# Mutating a minibinder against a putative endonuclease

Target, a putative endonuclease: MLSHYCYILSDKNRKFLYVGYTCDIKKRMTQHKSGNGSNFTKKYFVFDLIYFEIFNSSILGRNREKQLKNWHKEWKWNLVRMSNPELKTLEI

Starting binder: EFKKTIRKLLKLIEKMDNFSDDEFRNKLTVIRIDFGNKQQKAANKSSSPIEKKRAMEHTLAITAIVHAQIRARHNPEKMEEVKKKLEEILKQ

This is the structural model for those sequences.
């Protein structure tokens, strides 16, 4: 059973990206939407889940988060579009 | 580095019965993350827009291939499709 998520959020206008990690994706999405997730997502209303990867270890999930946080924005957008070309908000 | 990684992915298909589902997924995940790190480093060092774009394209291609290989784990027809694509890349 997979329990470790590396995820990407965006705002309604698909201008901003936020990379995060969690072991409880439903709880983390609720935290972001309520303004208790991060200062960045609260300030820019970055609440729409548009991408995630699931890992069976925290080490791999954290390594992916670190990698994606250091990627250029263009790389992240193209990664998201590979699986979500319409940039729809994903349901969990 | 790209073709070297393609050869690693082929070897994992040939040995896939030696691994549990988690081991197979984890080995592929490590390869994908490590390759992406190498490509990001190469892109950051290059002054060539063409080389930067190629590094991104190779990184996204490996990501797509690894995801397809993980999903094909228990589907011999889809795994054969993955294998043929990898072999085709090596002939180029």
């Amino acid at each position: 059973m997979l329990s470790h998520y590396c995820y990407i959020l965006s705002d309604k206008n698909r201008k901003f990206l936020y990379v995060g990690y969690t072991c409880d994706i439903k709880k983390r999405m609720t935290q972001h939407k309520s303004g208790n997730g991060s200062n960045f997502t609260k300030k820019y209303f970055v609440f729409d889940l548009i991408y995630f990867e699931i890992f069976n270890s925290s080490i791999l999930g954290r390594n992916r988060e670190k990698q994606l946080k250091n990627w250029h924005k263009e790389w992240k957008w193209n990664l998201v579009r590979m699986s979500n070309p319409e940039l729809k908000t994903l349901e969990i | 580095e790209f073709k070297k990684t393609i050869r690693k992915l082929l070897k994992l298909i040939e040995k896939m019965d030696n691994f549990s589902d988690d081991e197979f997924r984890n080995k592929l995940t490590v390869i994908r993350i490590d390759f992406g790190n190498k490509q990001q480093k190469a892109a950051n060092k290059s002054s060539s827009p063409i080389e930067k774009k190629r590094a991104m394209e190779h990184t996204l291609a490996i990501t797509a291939i690894v995801h397809a290989q993980i999903r094909a784990r228990h589907n011999p027809e889809k795994m054969e499709e993955v294998k043929k694509k990898l072999e085709e890349i090596l002939k180029q």

Every structure and outcome here comes from computation, not from measurement.

## N26H

Versus the parent sequence, initially the starting binder, N26H is predicted to bind far worse. N26, on binder helix 2, hydrogen-bonds to the target's loop residue N56 and rests against target L60. With histidine there is no reliable pose, so the new contacts are unknown. The bulkier ring may be unable to reproduce the amide's hydrogen bond.

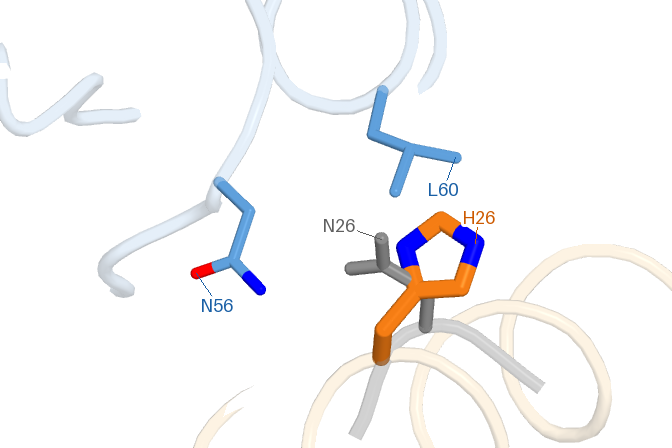
N26H beside target N56 and L60, with the old side chain in gray, the new one in orange and the target's residues in blue. Only one of the repeated predictions is pictured each time, with dashes for its possible hydrogen bonds; the text follows the consensus of the predictions, so the two can differ.

## N26D

The predicted effect of N26D on binding is strongly detrimental. The candidate cannot be placed on the target with confidence. Aspartate has nearly the shape of asparagine, but is charged and lacks its hydrogen-bond donor, which suggests that pairing with target N56 takes more than a matching size.

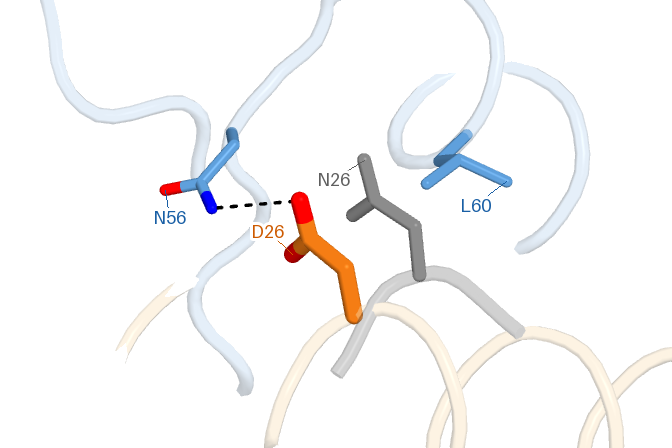
N26D with target N56 and L60.

## I33V

If I33V is introduced, binding is expected to suffer greatly. I33, on binder helix 2, lies against target R64 and has a backbone hydrogen bond with target Q67. The valine candidate has no dependable pose. Since valine offers the same backbone groups but one carbon fewer, lost packing is the likelier cause.

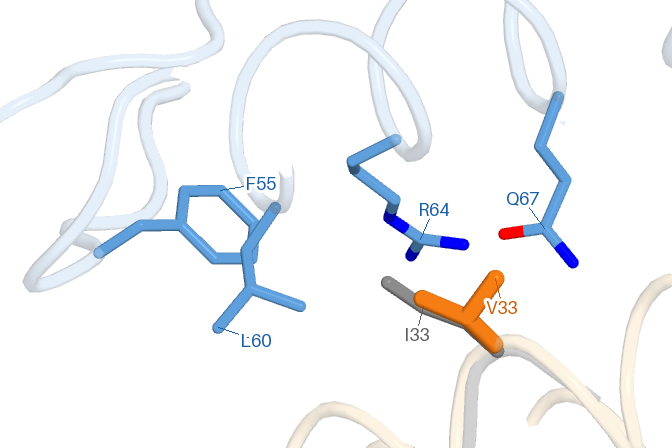
I33V with target F55, L60, R64 and Q67.

## L60A

Candidate L60A has much lower predicted affinity than the parent sequence. The binder's L60, on helix 3, nestles against N78, L79 and M82 of a target helix. Alanine leaves the binding mode uncertain, and its lone methyl group is probably too small to cover this partly hydrophobic patch.

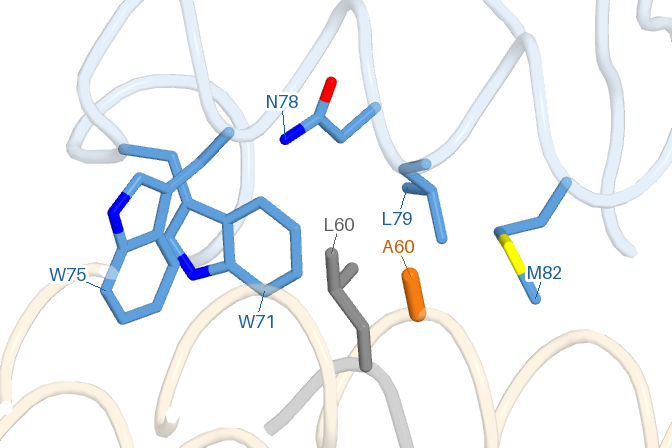
Binder L60A with target W71, W75, N78, L79 and M82.

## M56L

Versus the parent sequence, M56L is modelled as binding far worse. M56, on binder helix 3, lies across target E74 and W75, whereas leucine gives no trustworthy pose. In this parent, a branched side chain may fit less easily than flexible methionine.

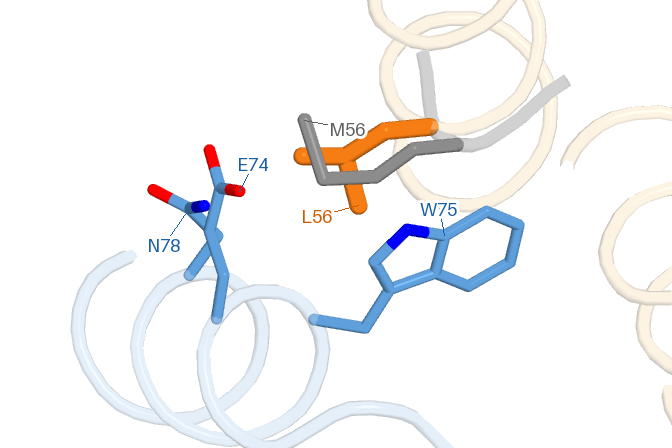
M56L with target E74, W75 and N78.

## D22E

The computed effect of D22E on binding is highly unfavorable. D22, on binder helix 2, hydrogen-bonds to target N56. Glutamate still leans on that residue but loses the bond. The charge is unchanged, so the extra methylene probably carries the carboxylate out of position.

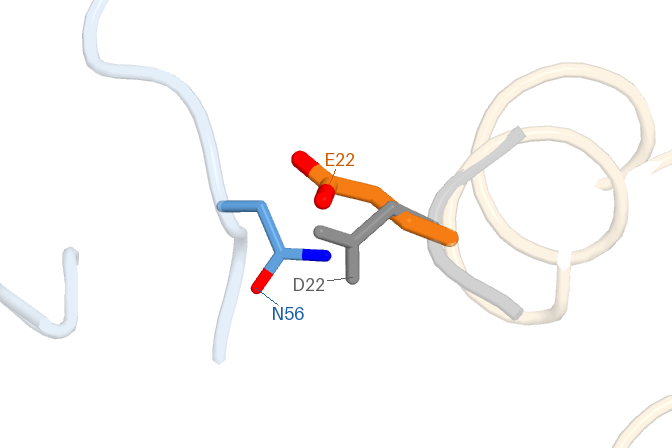
D22E with target N56.

## G36K

If G36K is introduced, the prediction is a severe impairment of binding. G36, on binder helix 2, only grazes target Q67, and the lysine candidate has no reliable placement. A glycine with little contact does not always mark free space: lysine might crowd the target or bring its positive charge too near target R64.

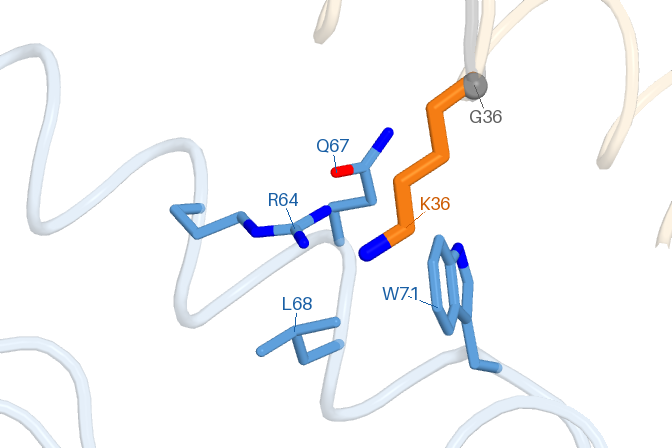
G36K laid onto the parent's pose, with target R64, Q67, L68 and W71.

## M56S

Candidate M56S has far lower computed affinity than the parent sequence. No convincing complex emerges. Small, polar serine probably cannot replace methionine's packing against target E74 and the broad ring of target W75. The starting binder is still the parent.

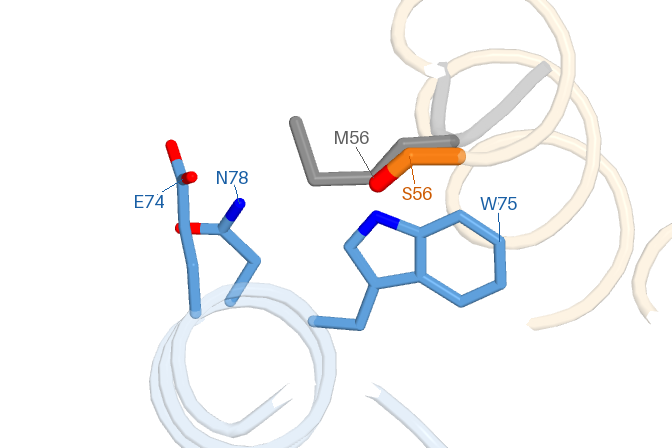
M56S with target E74, W75 and N78.

## T29Q

Versus the parent sequence, T29Q is predicted to bind far better. T29, on binder helix 2, contacts the target's strand residue F55 and helix residue L60. Glutamine keeps only the contact with F55, so the contacts alone do not explain the gain. Its longer, unbranched side chain may sit better along the strand, and it generally suits a helix better than threonine does. T29Q is carried forward into the parent sequence.

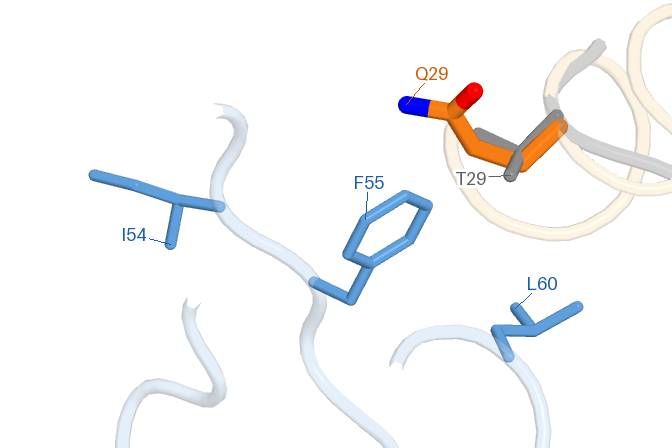
T29Q with target I54, F55 and L60.

## L60R

The predicted effect of L60R on binding is severely detrimental. In the new parent, binder L60 touches target W71 as well as N78, L79 and M82. Arginine yields no dependable pose. Together with the alanine result, this suggests that the patch needs nonpolar bulk, which neither a tiny residue nor a long, charged one supplies well.

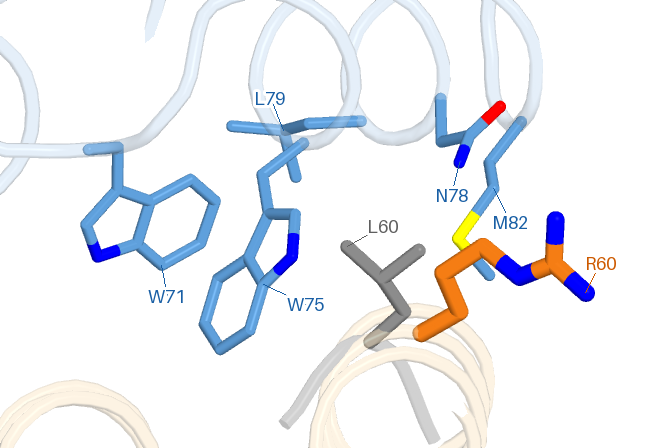
Binder L60R with target W71, W75, N78, L79 and M82.

## Q40N

If Q40N is introduced, binding is expected to weaken sharply. Q40, on binder helix 2, rests on the target's loop residue N70 and hydrogen-bonds to its backbone. With asparagine the pose is uncertain. The amide is the same, but a side chain one carbon shorter may not deliver it to the loop.

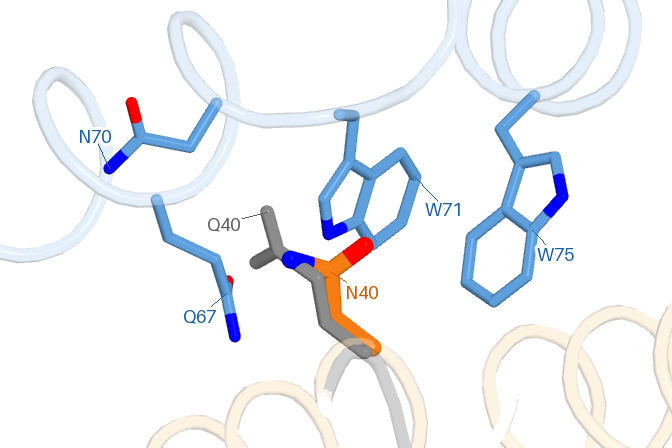
Q40N with target Q67, N70, W71 and W75.

## N26E

Candidate N26E has much lower modelled affinity than the parent sequence. Glutamate preserves the packing against target L60 but loses the hydrogen bond to target N56. Binder D22 gains a backbone hydrogen bond with that same N56, which apparently does not compensate.

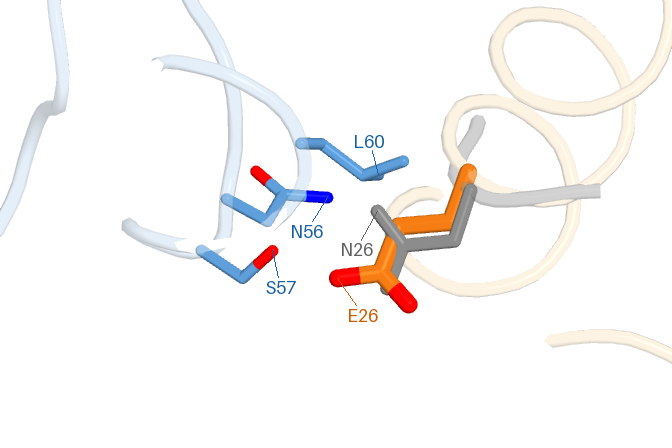
N26E with target N56, S57 and L60.

## T63S

Versus the parent sequence, T63S is predicted to bind worse. T63, on binder helix 3, sits against target M82, while serine only brushes target R64, L79 and M82. Binder R32 picks up packing with target R64, but losing threonine's methyl group seems to matter more.

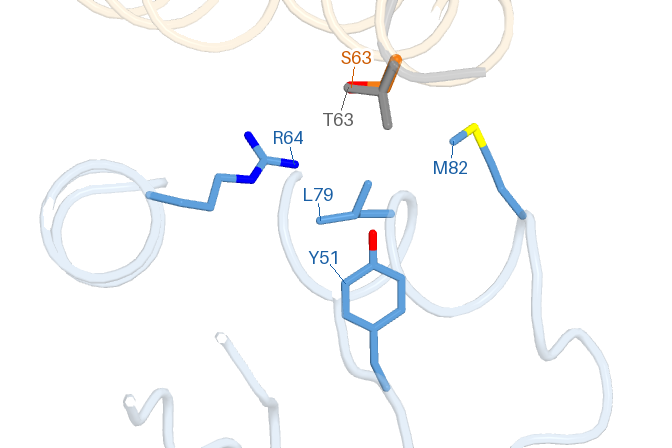
T63S with target Y51, R64, L79 and M82.

## N26M

The computed effect of N26M on binding is strongly unfavorable. Methionine makes only glancing contact with target N56, S57 and L60, giving up both the hydrogen bond and the close packing. Histidine, aspartate, glutamate and methionine all fall well short here, pointing to a need for asparagine's short, neutral amide.

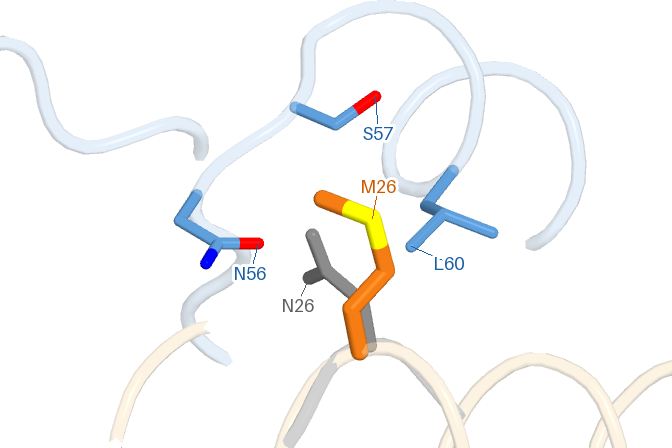
N26M with target N56, S57 and L60.

## M56L with T29Q in place

If M56L is introduced into this parent sequence, the prediction is impaired binding. Leucine keeps the contact with target W75 but trades target E74 for N78. That shifted footprint appears less suitable here, and methionine stays.

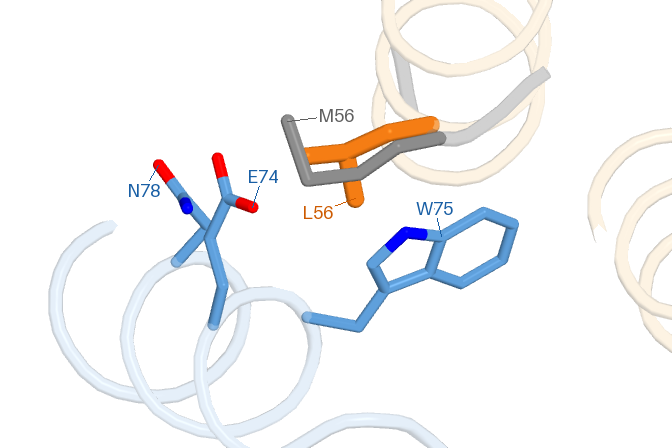
M56L beside target E74, W75 and N78.

## K84R

Candidate K84R has a predicted affinity similar to that of the parent sequence. Position 84 is on binder helix 4, where neither lysine nor arginine makes lasting contact with the target. Keeping the charge at such a site would be expected to change little. The mutation is not kept.

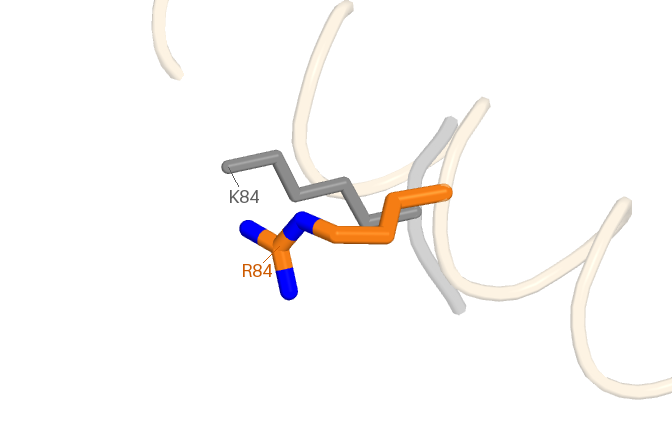
K84R, with no target residue near enough to draw.

## R32M

Versus the parent sequence, R32M is predicted to bind better. R32, on binder helix 2, forms a salt bridge with target E53 but also lies close to the positive charge of target R64. Methionine gives up the bridge and packs against R64 instead. Elsewhere, binder Q29 gains a hydrogen bond to the backbone of target I54, and binder A64 meets target M82.

Relief from repulsion, together with these new contacts, plausibly outweighs the lost bridge. A charged pair is best judged along with its neighbors. R32M joins T29Q in the parent sequence.

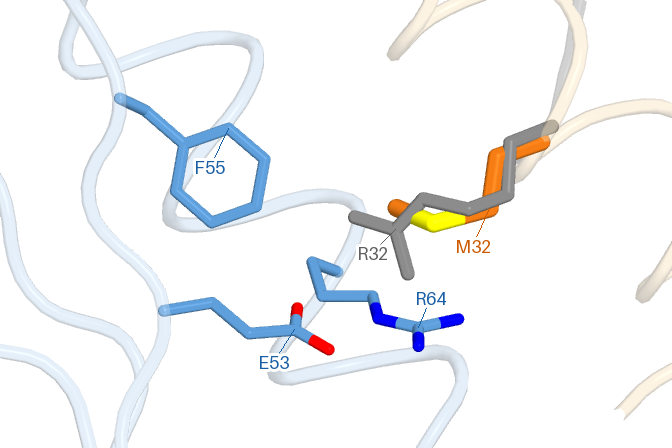
R32M with target E53, F55 and R64.

## M56L with T29Q and R32M in place

The predicted effect of M56L on binding is now roughly neutral. Leucine again contacts target W75 and N78 where methionine contacts E74 and W75. The same exchange is harmful in the previous parent, so these contacts do not explain the difference. The mutation's cost seems to depend on the rest of the binder. With no gain, M56 is retained.

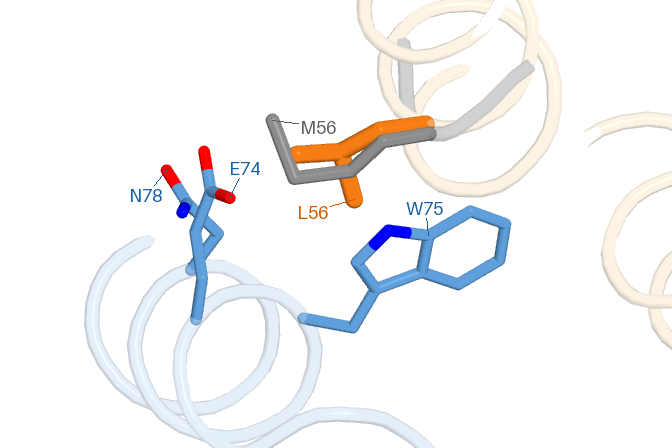
M56L near target E74, W75 and N78.

## N44Y

If N44Y is introduced, essentially no change in binding is expected. N44, on binder helix 2, hydrogen-bonds to target H72 in the starting design but hardly reaches it in this parent. Tyrosine finds no persistent contact, so there seems to be little lost or gained. The mutation is not carried forward.

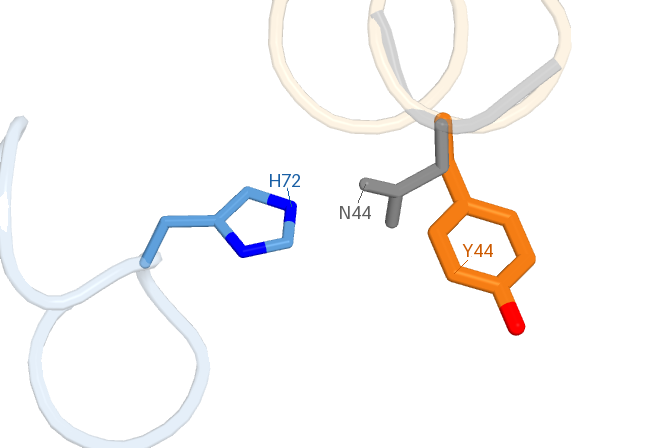
N44Y with target H72.

## The final design: T29Q and R32M

The best design carries T29Q and R32M. It is predicted to bind far better than the starting binder, and its interface is modelled with confidence.

Final binder: EFKKTIRKLLKLIEKMDNFSDDEFRNKLQVIMIDFGNKQQKAANKSSSPIEKKRAMEHTLAITAIVHAQIRARHNPEKMEEVKKKLEEILKQ

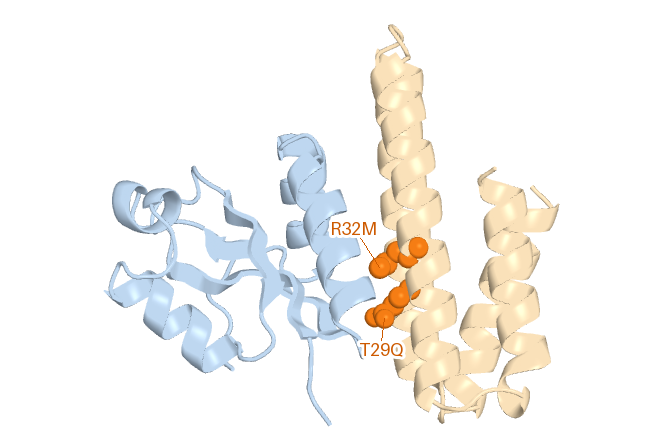
The whole final complex, with the target in pale blue, the binder in pale orange and the side chains changed by T29Q and R32M as orange spheres.

## What this target wants from a binder

Along binder helix 2, the predictions favor polar side chains of closely matched reach. D22 and N26 hydrogen-bond to target N56, and Q40 reaches the backbone of target N70. Glutamine is preferred to threonine at binder position 29, where it lies on target F55 and, in the final design, bonds to the backbone of target I54. Beside target R64, the favored side chains are uncharged and hydrophobic, namely M32 and I33. Binder R25 and N37 add hydrogen bonds to the target's I54 backbone and Q67, respectively, although no candidate tests them.

Along binder helix 3, the predictions favor nonpolar packing against the target's W75, N78, L79 and M82. That means leucine at position 60, threonine over serine at 63, and methionine at 56, where leucine draws level only with both retained mutations present. Untested binder residues complete the surface: A43, A55 and T59 on target W75, A64 on target M82, and H67 on target E53.

The predictions disfavor replacing binder N26, lengthening D22, shortening Q40, and trimming the side chains at 33, 56, 60 or 63. They also disfavor arginine at 32 or 60 and lysine at 36. Even conservative swaps can carry a large predicted cost within this interface, while the changes tried at its edge or away from it, at binder positions 44 and 84, make little difference.